Q: What surface does this 92-residue minibinder cover on elongation factor 1-beta from a Candidatus Bathyarchaeota archaeon?

Target: MGRVVAWKHQVGCFESTGWRRRVMKQIIYTLRIFPDENTTDLDGLLKRIEENLKSGRIIAHQVAEHFFGMKILLVNVEAPEVDGVSDRIEEEIRNTNGVSEMEILNVTRKVEVWKEGG

Starting binder: SFENLSYKEQVKIIKQFAEKYVKDPETRERILRLISLLEKKGASIEEILRRALEVGARAQGEEKKIPYLWKLFMKNFREFAEEVLKELEENQ

Structure prediction before any mutation:
């Protein structure tokens, strides 16, 4: 059997055999975030989002121009593939001061495989 | 000071806003025609702005987002209008 278990320290497994390859299943969300009318500093908004975001991490961002010159944030959020993670990410972002709305534009599956000595 | 302008001057600034920020020429032309039509009907400034946003949002497939875009749109418009008025004052 070539499959191996994830590396996470919290797994709590009592494996006696010793050797495992680790597979981490991650999802990358591409999000569009609309600031409220009182928020001019989008770099500051990004930092507040990062502080509130517990269920994933921002790995890329960009300020984009929407129609009528409105400025919005596009972000990529990396998160583990677990039930309800997208709902938690959305809630954490929507609860950030200065966020009016957000939406998920795309969801991409990312499988990281790493091994010792590789 | 935007609120102190005549209706005709206010509509002119709305047209200038659309001319600057609506990038797609076809959508821009539709919005400008709509503004002129609503002006002839005596529509309120708020109605003209809301209808312009609706056309722009529909052209982008964003009509469901209009309720939370409205405030950001109005902020951008207010900033634009203030800049126009500042330029007019400096050229007196």
């Amino acid at each position: 059997m070539g499959r191996v278990v994830a590396w996470k320290h919290q797994v709590g497994c009592f494996e006696s055999t010793g050797w495992r390859r680790r597979v981490m299943k991650q999802i990358i969300y591409t999000l569009r975030i609309f600031p409220d009318e009182n928020t001019t500093d989008l770099d500051g908004l990004l930092k507040r989002i990062e502080e509130n975001l517990k269920s994933g991490r921002i790995i890329a961002h960009q300020v984009a121009e929407h129609f009528f010159g409105m400025k919005i944030l596009l972000v990529n959020v990396e998160a583990p593939e677990v039930d309800g993670v997208s709902d938690r990410i959305e809630e954490e972002i929507r609860n950030t001061n200065g966020v009016s709305e957000m939406e998920i534009l795309n969801v991409t599956r990312k499988v990281e495989v790493w091994k010792e000595g590789g | 000071s935007f609120e102190n302008l005549s209706y005709k001057e206010q509509v002119k600034i709305i047209k200038q806003f659309a001319e600057k920020y609506v990038k797609d020429p076809e959508t821009r032309e539709r919005i400008l025609r709509l503004i002129s039509l609503l002006e002839k009907k005596g529509a309120s400034i708020e109605e003209i702005l809301r209808r312009a946003l609706e056309v722009g949002a529909r052209a982008q497939g964003e009509e469901k987002k209009i309720p939370y875009l409205w405030k950001l749109f109005m902020k951008n418009f207010r900033e634009f209008a203030e800049e126009v008025l500042k330029e007019l004052e400096e050229n007196q």

A: It covers several strands and their adjoining loops. There the target presents hydrophobic Phe34, Pro35, Phe67, Phe68 and Met70, alongside charged Arg32, Glu37, Glu101 and Glu103. All structures and outcomes here are computed, and none is confirmed by experiment. Each trial is compared with the parent, the best design so far.

Q: What happens with Q60A and N76S? Binder Gln60, in helix 3, touches target Phe67. Asn76, in binder helix 4, touches target Met70 and hydrogen-bonds to the backbone of Phe68 and Gly69.

A: Predicted binding is essentially unchanged, so the parent stays. Ala60 still meets target Phe67, Ser76 keeps only the bond to Phe68, and binder Lys75 gains one to target Thr40, perhaps offsetting the losses.

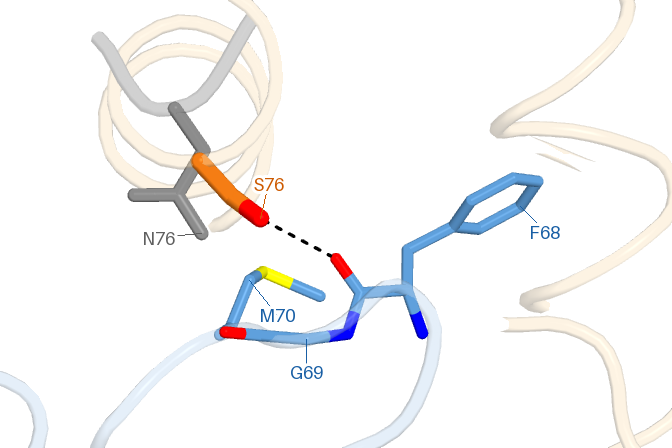
N76S beside target Phe68, Gly69 and Met70, with the old side chain gray, the new orange and target residues blue. Each close-up shows one of several predicted models, with close polar atoms joined by dashes; the text counts only contacts that most of the models share.

Q: And Y21T with F73I? Binder Tyr21, in helix 1, lies against target Phe68 and Gly69, and binder Phe73, in helix 4, against Phe68.

A: The pair is computed to be unfavorable. Both positions keep those contacts, Thr21 adds a backbone-to-backbone hydrogen bond with target Phe68, and Ile73 reaches target Met70. These additions may not compensate for losing two aromatic rings.

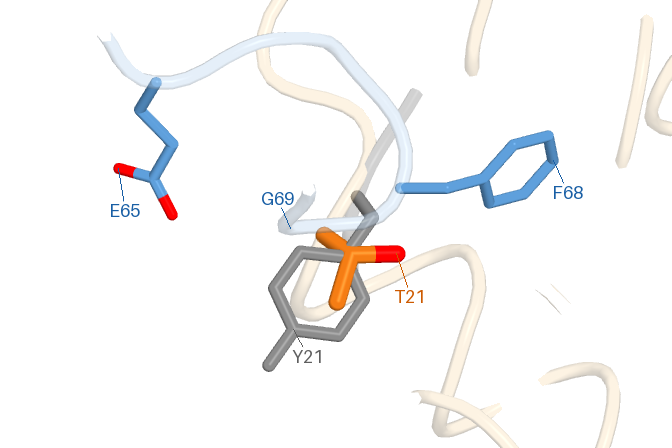
Y21T near target Glu65, Phe68 and Gly69.

Q: What if F73E alone replaces that ring beside target Phe68?

A: Predicted binding is greatly reduced, and the binder cannot be reliably placed. Burying a charge against a hydrophobic ring is probably costly.

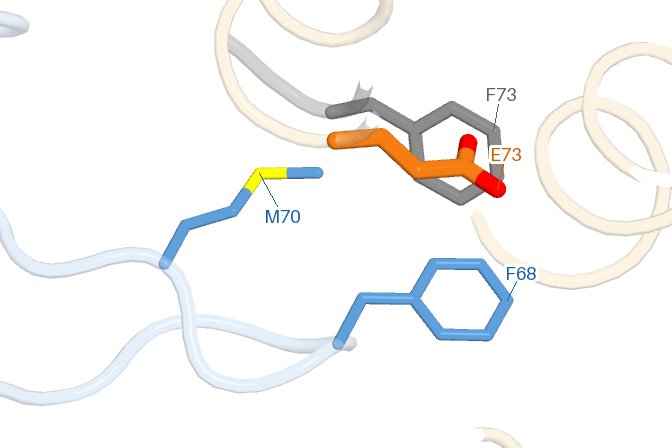
F73E with target Phe68 and Met70.

Q: How does Q60H fare, replacing the glutamine against target Phe67?

A: It is predicted to be harmless, without enough benefit to be kept. Histidine maintains the contact, as alanine does, suggesting a tolerant position.

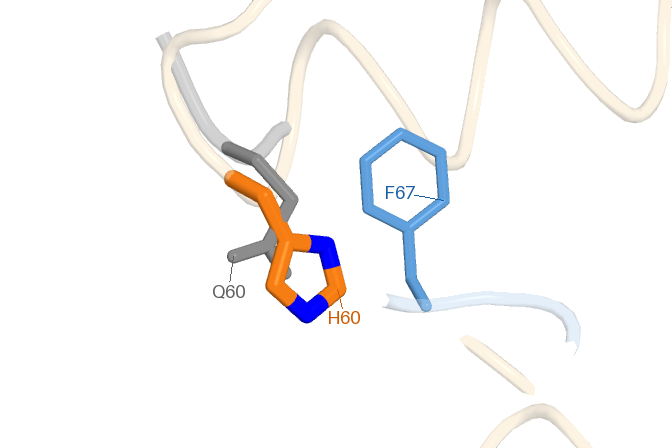
Q60H next to target Phe67.

Q: Binder Lys75, in helix 4, rests against target Glu37. What does K75R do?

A: The predicted effect is neutral, and the parent stands. Arginine retains that contact and hydrogen-bonds to the target backbone at Glu37 and Thr39. Such bonds may do little more than replace bonds to water.

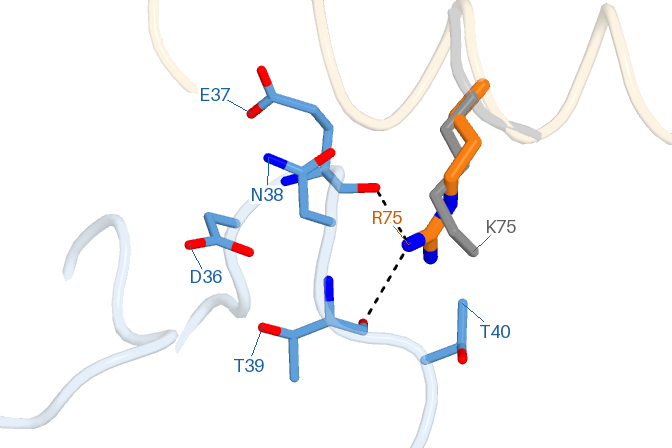
K75R along the target stretch from Asp36 to Thr40.

Q: What about F73G with E89A? In binder helix 4, Phe73 meets target Phe68, while Glu89 has no consistent target contact.

A: This trial is computed to be highly unfavorable, with no dependable bound arrangement. Glycine probably leaves a cavity and loosens the helix, though its effect is not separated from that of E89A.

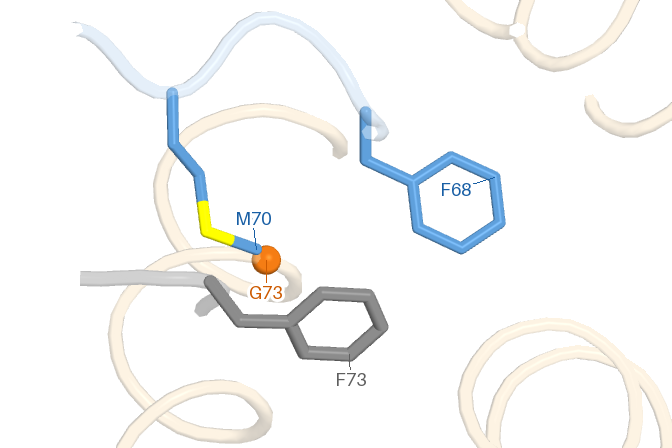
F73G beside target Phe68 and Met70.

Q: And A18I with F73L? Binder Ala18, in helix 1, only grazes target Phe68, the partner of binder Phe73.

A: The design is predicted to bind more weakly. Both new side chains contact target Phe68, so the problem may be shape: isoleucine could crowd the ring, or leucine fit it less well.

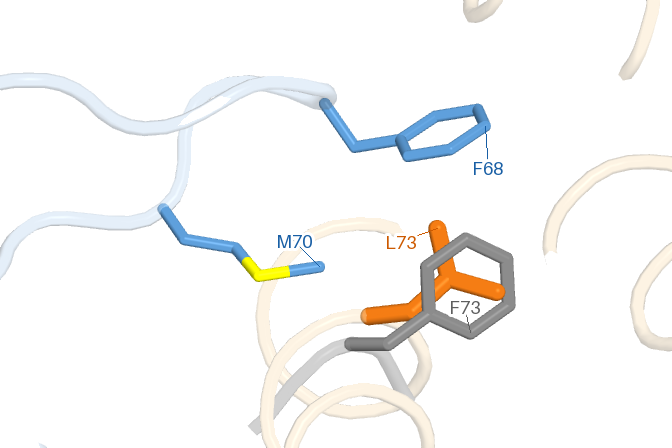
F73L near target Phe68 and Met70.

Q: What does F73M do by itself at that contact with target Phe68?

A: Its predicted effect is negative, and the binder's placement becomes uncertain. Methionine is hydrophobic too, which suggests that the flat, rigid ring matters.

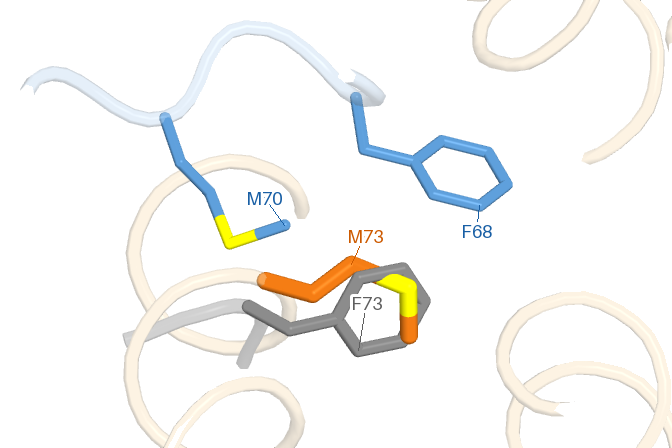
F73M with target Phe68 and Met70.

Q: In binder helix 3, Ala52 brushes target Phe68 and Leu53 sits against target Phe67. What follows from A52Y with L53A?

A: Predicted binding is sharply reduced, leaving no trustworthy contacts to read. Tyrosine may clash, alanine may leave target Phe67 uncovered, or both.

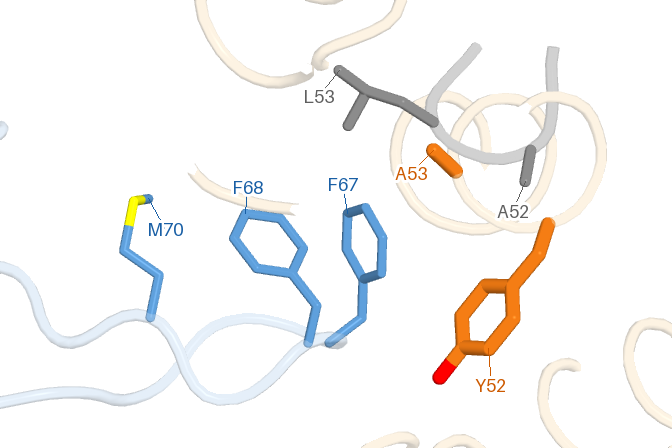
L53A and A52Y near target Phe67, Phe68 and Met70.

Q: Suppose Q60H comes with N76S, replacing the glutamine on target Phe67 and the asparagine that meets target Phe68, Gly69 and Met70?

A: Together they are predicted to be helpful, and both enter the parent. His60 contacts target Phe67, Ser76 bonds to the backbone of target Phe68, and binder Lys75 gains a hydrogen bond to target Thr40. Since Q60H alone and N76S with Q60A are neutral, the gain seems to depend on the combination. The contacts, which match those with Ala60, do not explain it.

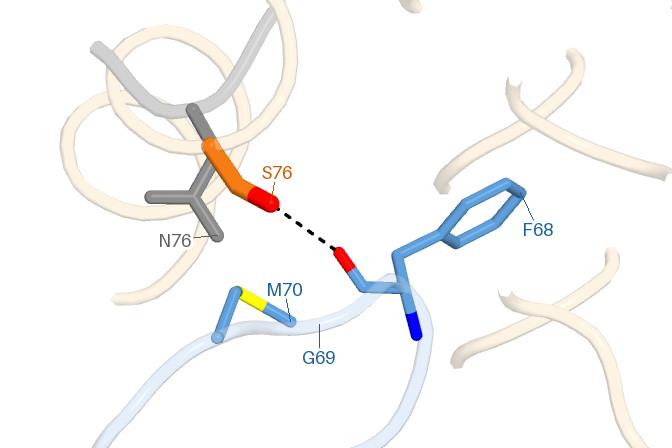
N76S against target Phe68, Gly69 and Met70.

Q: On this parent, what about L72F with S76I? Binder Leu72, in helix 4, touches target Pro35 and Met70, and Ser76 has its backbone bond.

A: The predicted effect is strongly negative, and no convincing complex emerges. Isoleucine's side chain cannot make that hydrogen bond, and either larger residue may crowd the target.

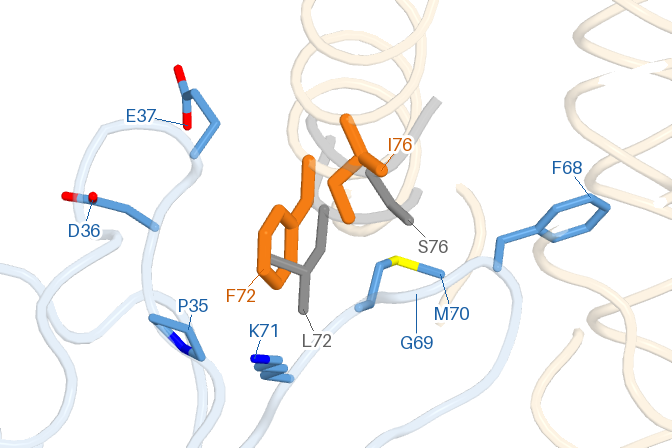
L72F and S76I amid target residues including Pro35, Phe68, Gly69 and Met70.

Q: I66V and P67G change binder helix 4 residues that have no lasting contact with the target. What is the result?

A: Predicted binding is improved, and both substitutions carry forward. Neither new residue engages the target steadily, but binder Tyr68 gains a hydrogen bond to target Glu103. The helix may settle differently, though neither substitution can be credited alone.

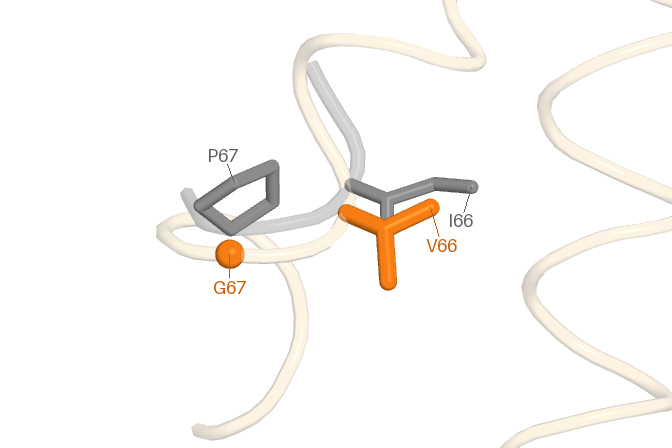
I66V and P67G, with no target residue near enough to draw.

Q: And Y68M? Besides that bond, binder Tyr68 in helix 4 leans on target Phe34 and Glu101.

A: This design is predicted to bind more tightly and becomes the parent. Methionine keeps both contacts while giving up the hydrogen bond. Its flexible chain may fit target Phe34 better, and the bond appears dispensable.

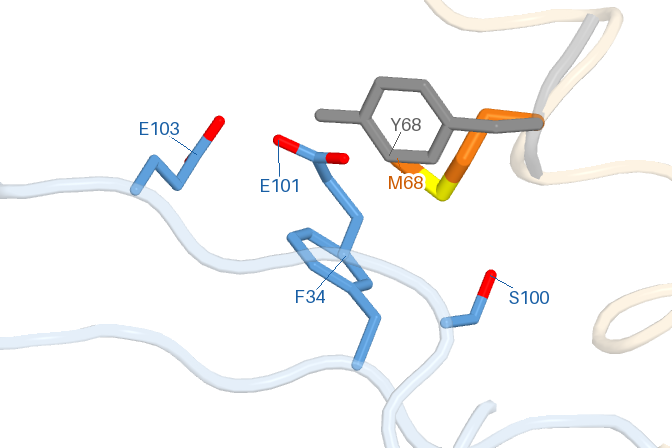
Y68M beside target Phe34, Ser100, Glu101 and Glu103.

Q: What about Y21F with F73L? Binder Tyr21 now touches target Glu65, Phe68 and Gly69, and binder Phe73 still meets Phe68.

A: They are predicted to be very harmful. Phe21 loses target Glu65, although the pair's other contacts persist and binder Leu72 gains target Phe34. The missing hydroxyl, the missing ring at 73, or both could be responsible.

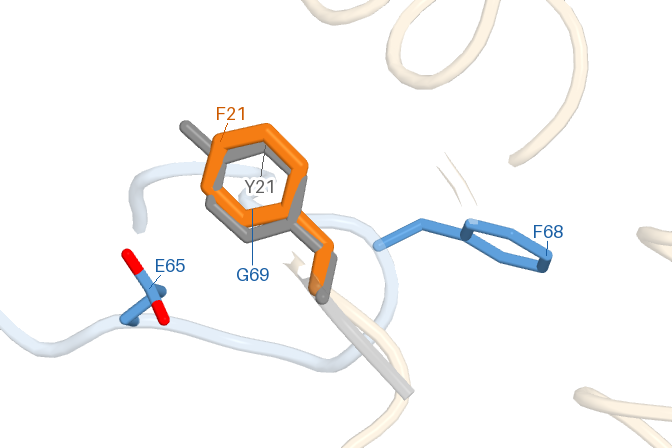
Y21F with target Glu65, Phe68 and Gly69.

Q: Binder Leu69, in helix 4, touches target Phe34, Phe67 and Met70. How does L69V fare?

A: It is computed to be strongly unfavorable. Valine keeps target Phe34 and Met70 but loses Phe67, while binder Lys75 gains a bond to the backbone of target Thr39. Valine is probably too short to span this hydrophobic patch, and it also suits helices less well.

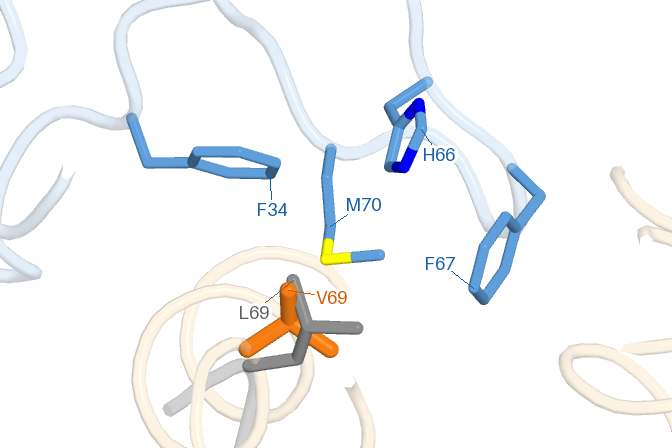
L69V among target Phe34, His66, Phe67 and Met70.

Q: And M68Y with L72M? Binder Met68 contacts target Phe34 and Glu101, and binder Leu72 contacts target Pro35 and Met70.

A: Predicted binding is much reduced. Tyr68 retains only target Glu101, and Met72 trades target Pro35 for Phe34. Binder Ser76 also loses the Met70 contact and Gly69 backbone bond it makes with the target in this parent. That suggests a shift of helix 4, to which either substitution could contribute.

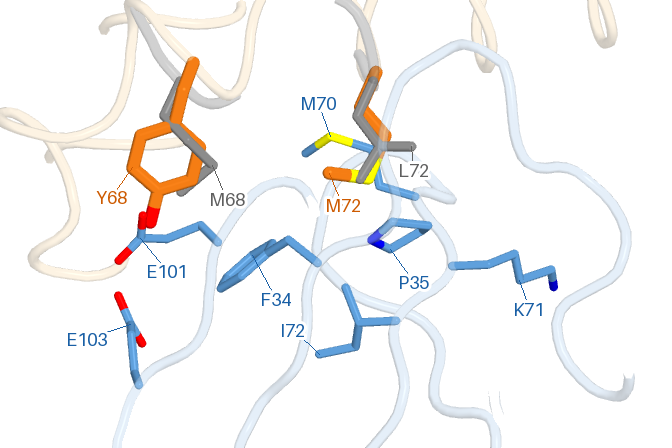
L72M and M68Y near target residues including Phe34, Pro35, Met70 and Glu101.

Q: What happens with L53K and L72I, replacing one leucine against target Phe67 and another against target Pro35 and Met70?

A: The design is predicted to bind far more weakly, with its position on the target unresolved. A charge beside target Phe67 or altered branching beside Met70 could disrupt the fit.

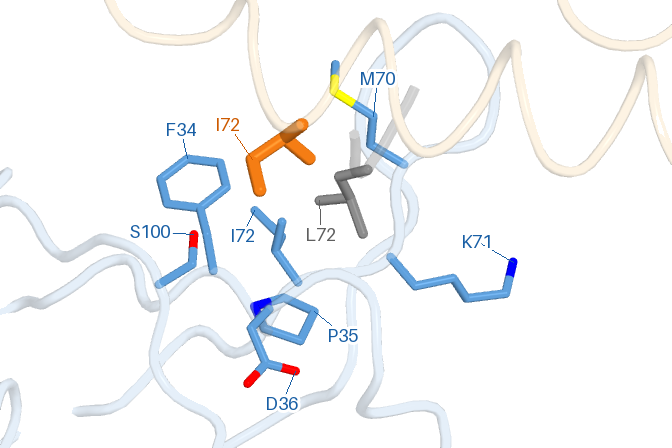
L72I with nearby target residues including Phe34, Pro35 and Met70.

Q: Which design is best overall?

A: The one carrying Q60H, I66V, P67G, Y68M and N76S. Its predicted binding is greatly improved over the start, and its interface is modelled with confidence.

Final binder: SFENLSYKEQVKIIKQFAEKYVKDPETRERILRLISLLEKKGASIEEILRRALEVGARAHGEEKKVGMLWKLFMKSFREFAEEVLKELEENQ

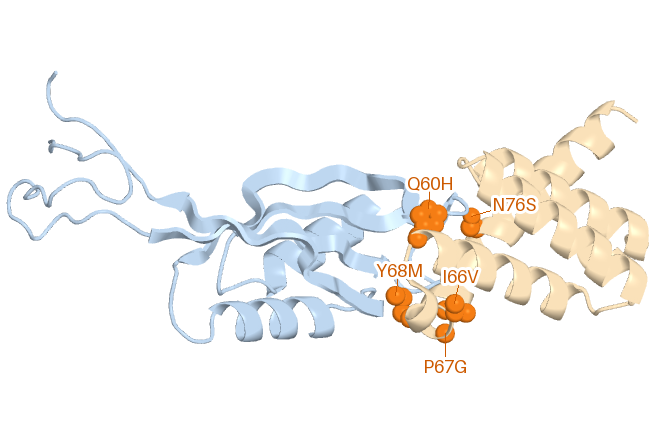
The whole final complex, with the target pale blue, the binder pale orange and side chains that differ from the start as orange spheres.

Q: So what does this target want from a binder?

A: The predictions favor closely fitted hydrophobic cover. Target Phe68 is surrounded by binder Phe17, Tyr21, Val22, Ile31 and Phe73, with the clearest preference being phenylalanine at 73. Target Phe67 meets binder Leu53, Ala57, His60 and Leu69, where leucine's reach appears important. Binder Tyr21, Leu53 and Leu72 also seem worth keeping, although they change only in paired substitutions.

Around that core, the predictions favor methionine over tyrosine at binder position 68, small polar Ser76 against the target backbone together with His60, and the Val66 and Gly67 pair away from direct contact. Salt bridges from binder Glu62 to target Arg32 and binder Lys65 to target Glu103 persist, but their value is untested. The predictions argue against putting charge into the core, shrinking or crowding its side chains, or assuming that an extra hydrogen bond makes up for a poorer hydrophobic fit.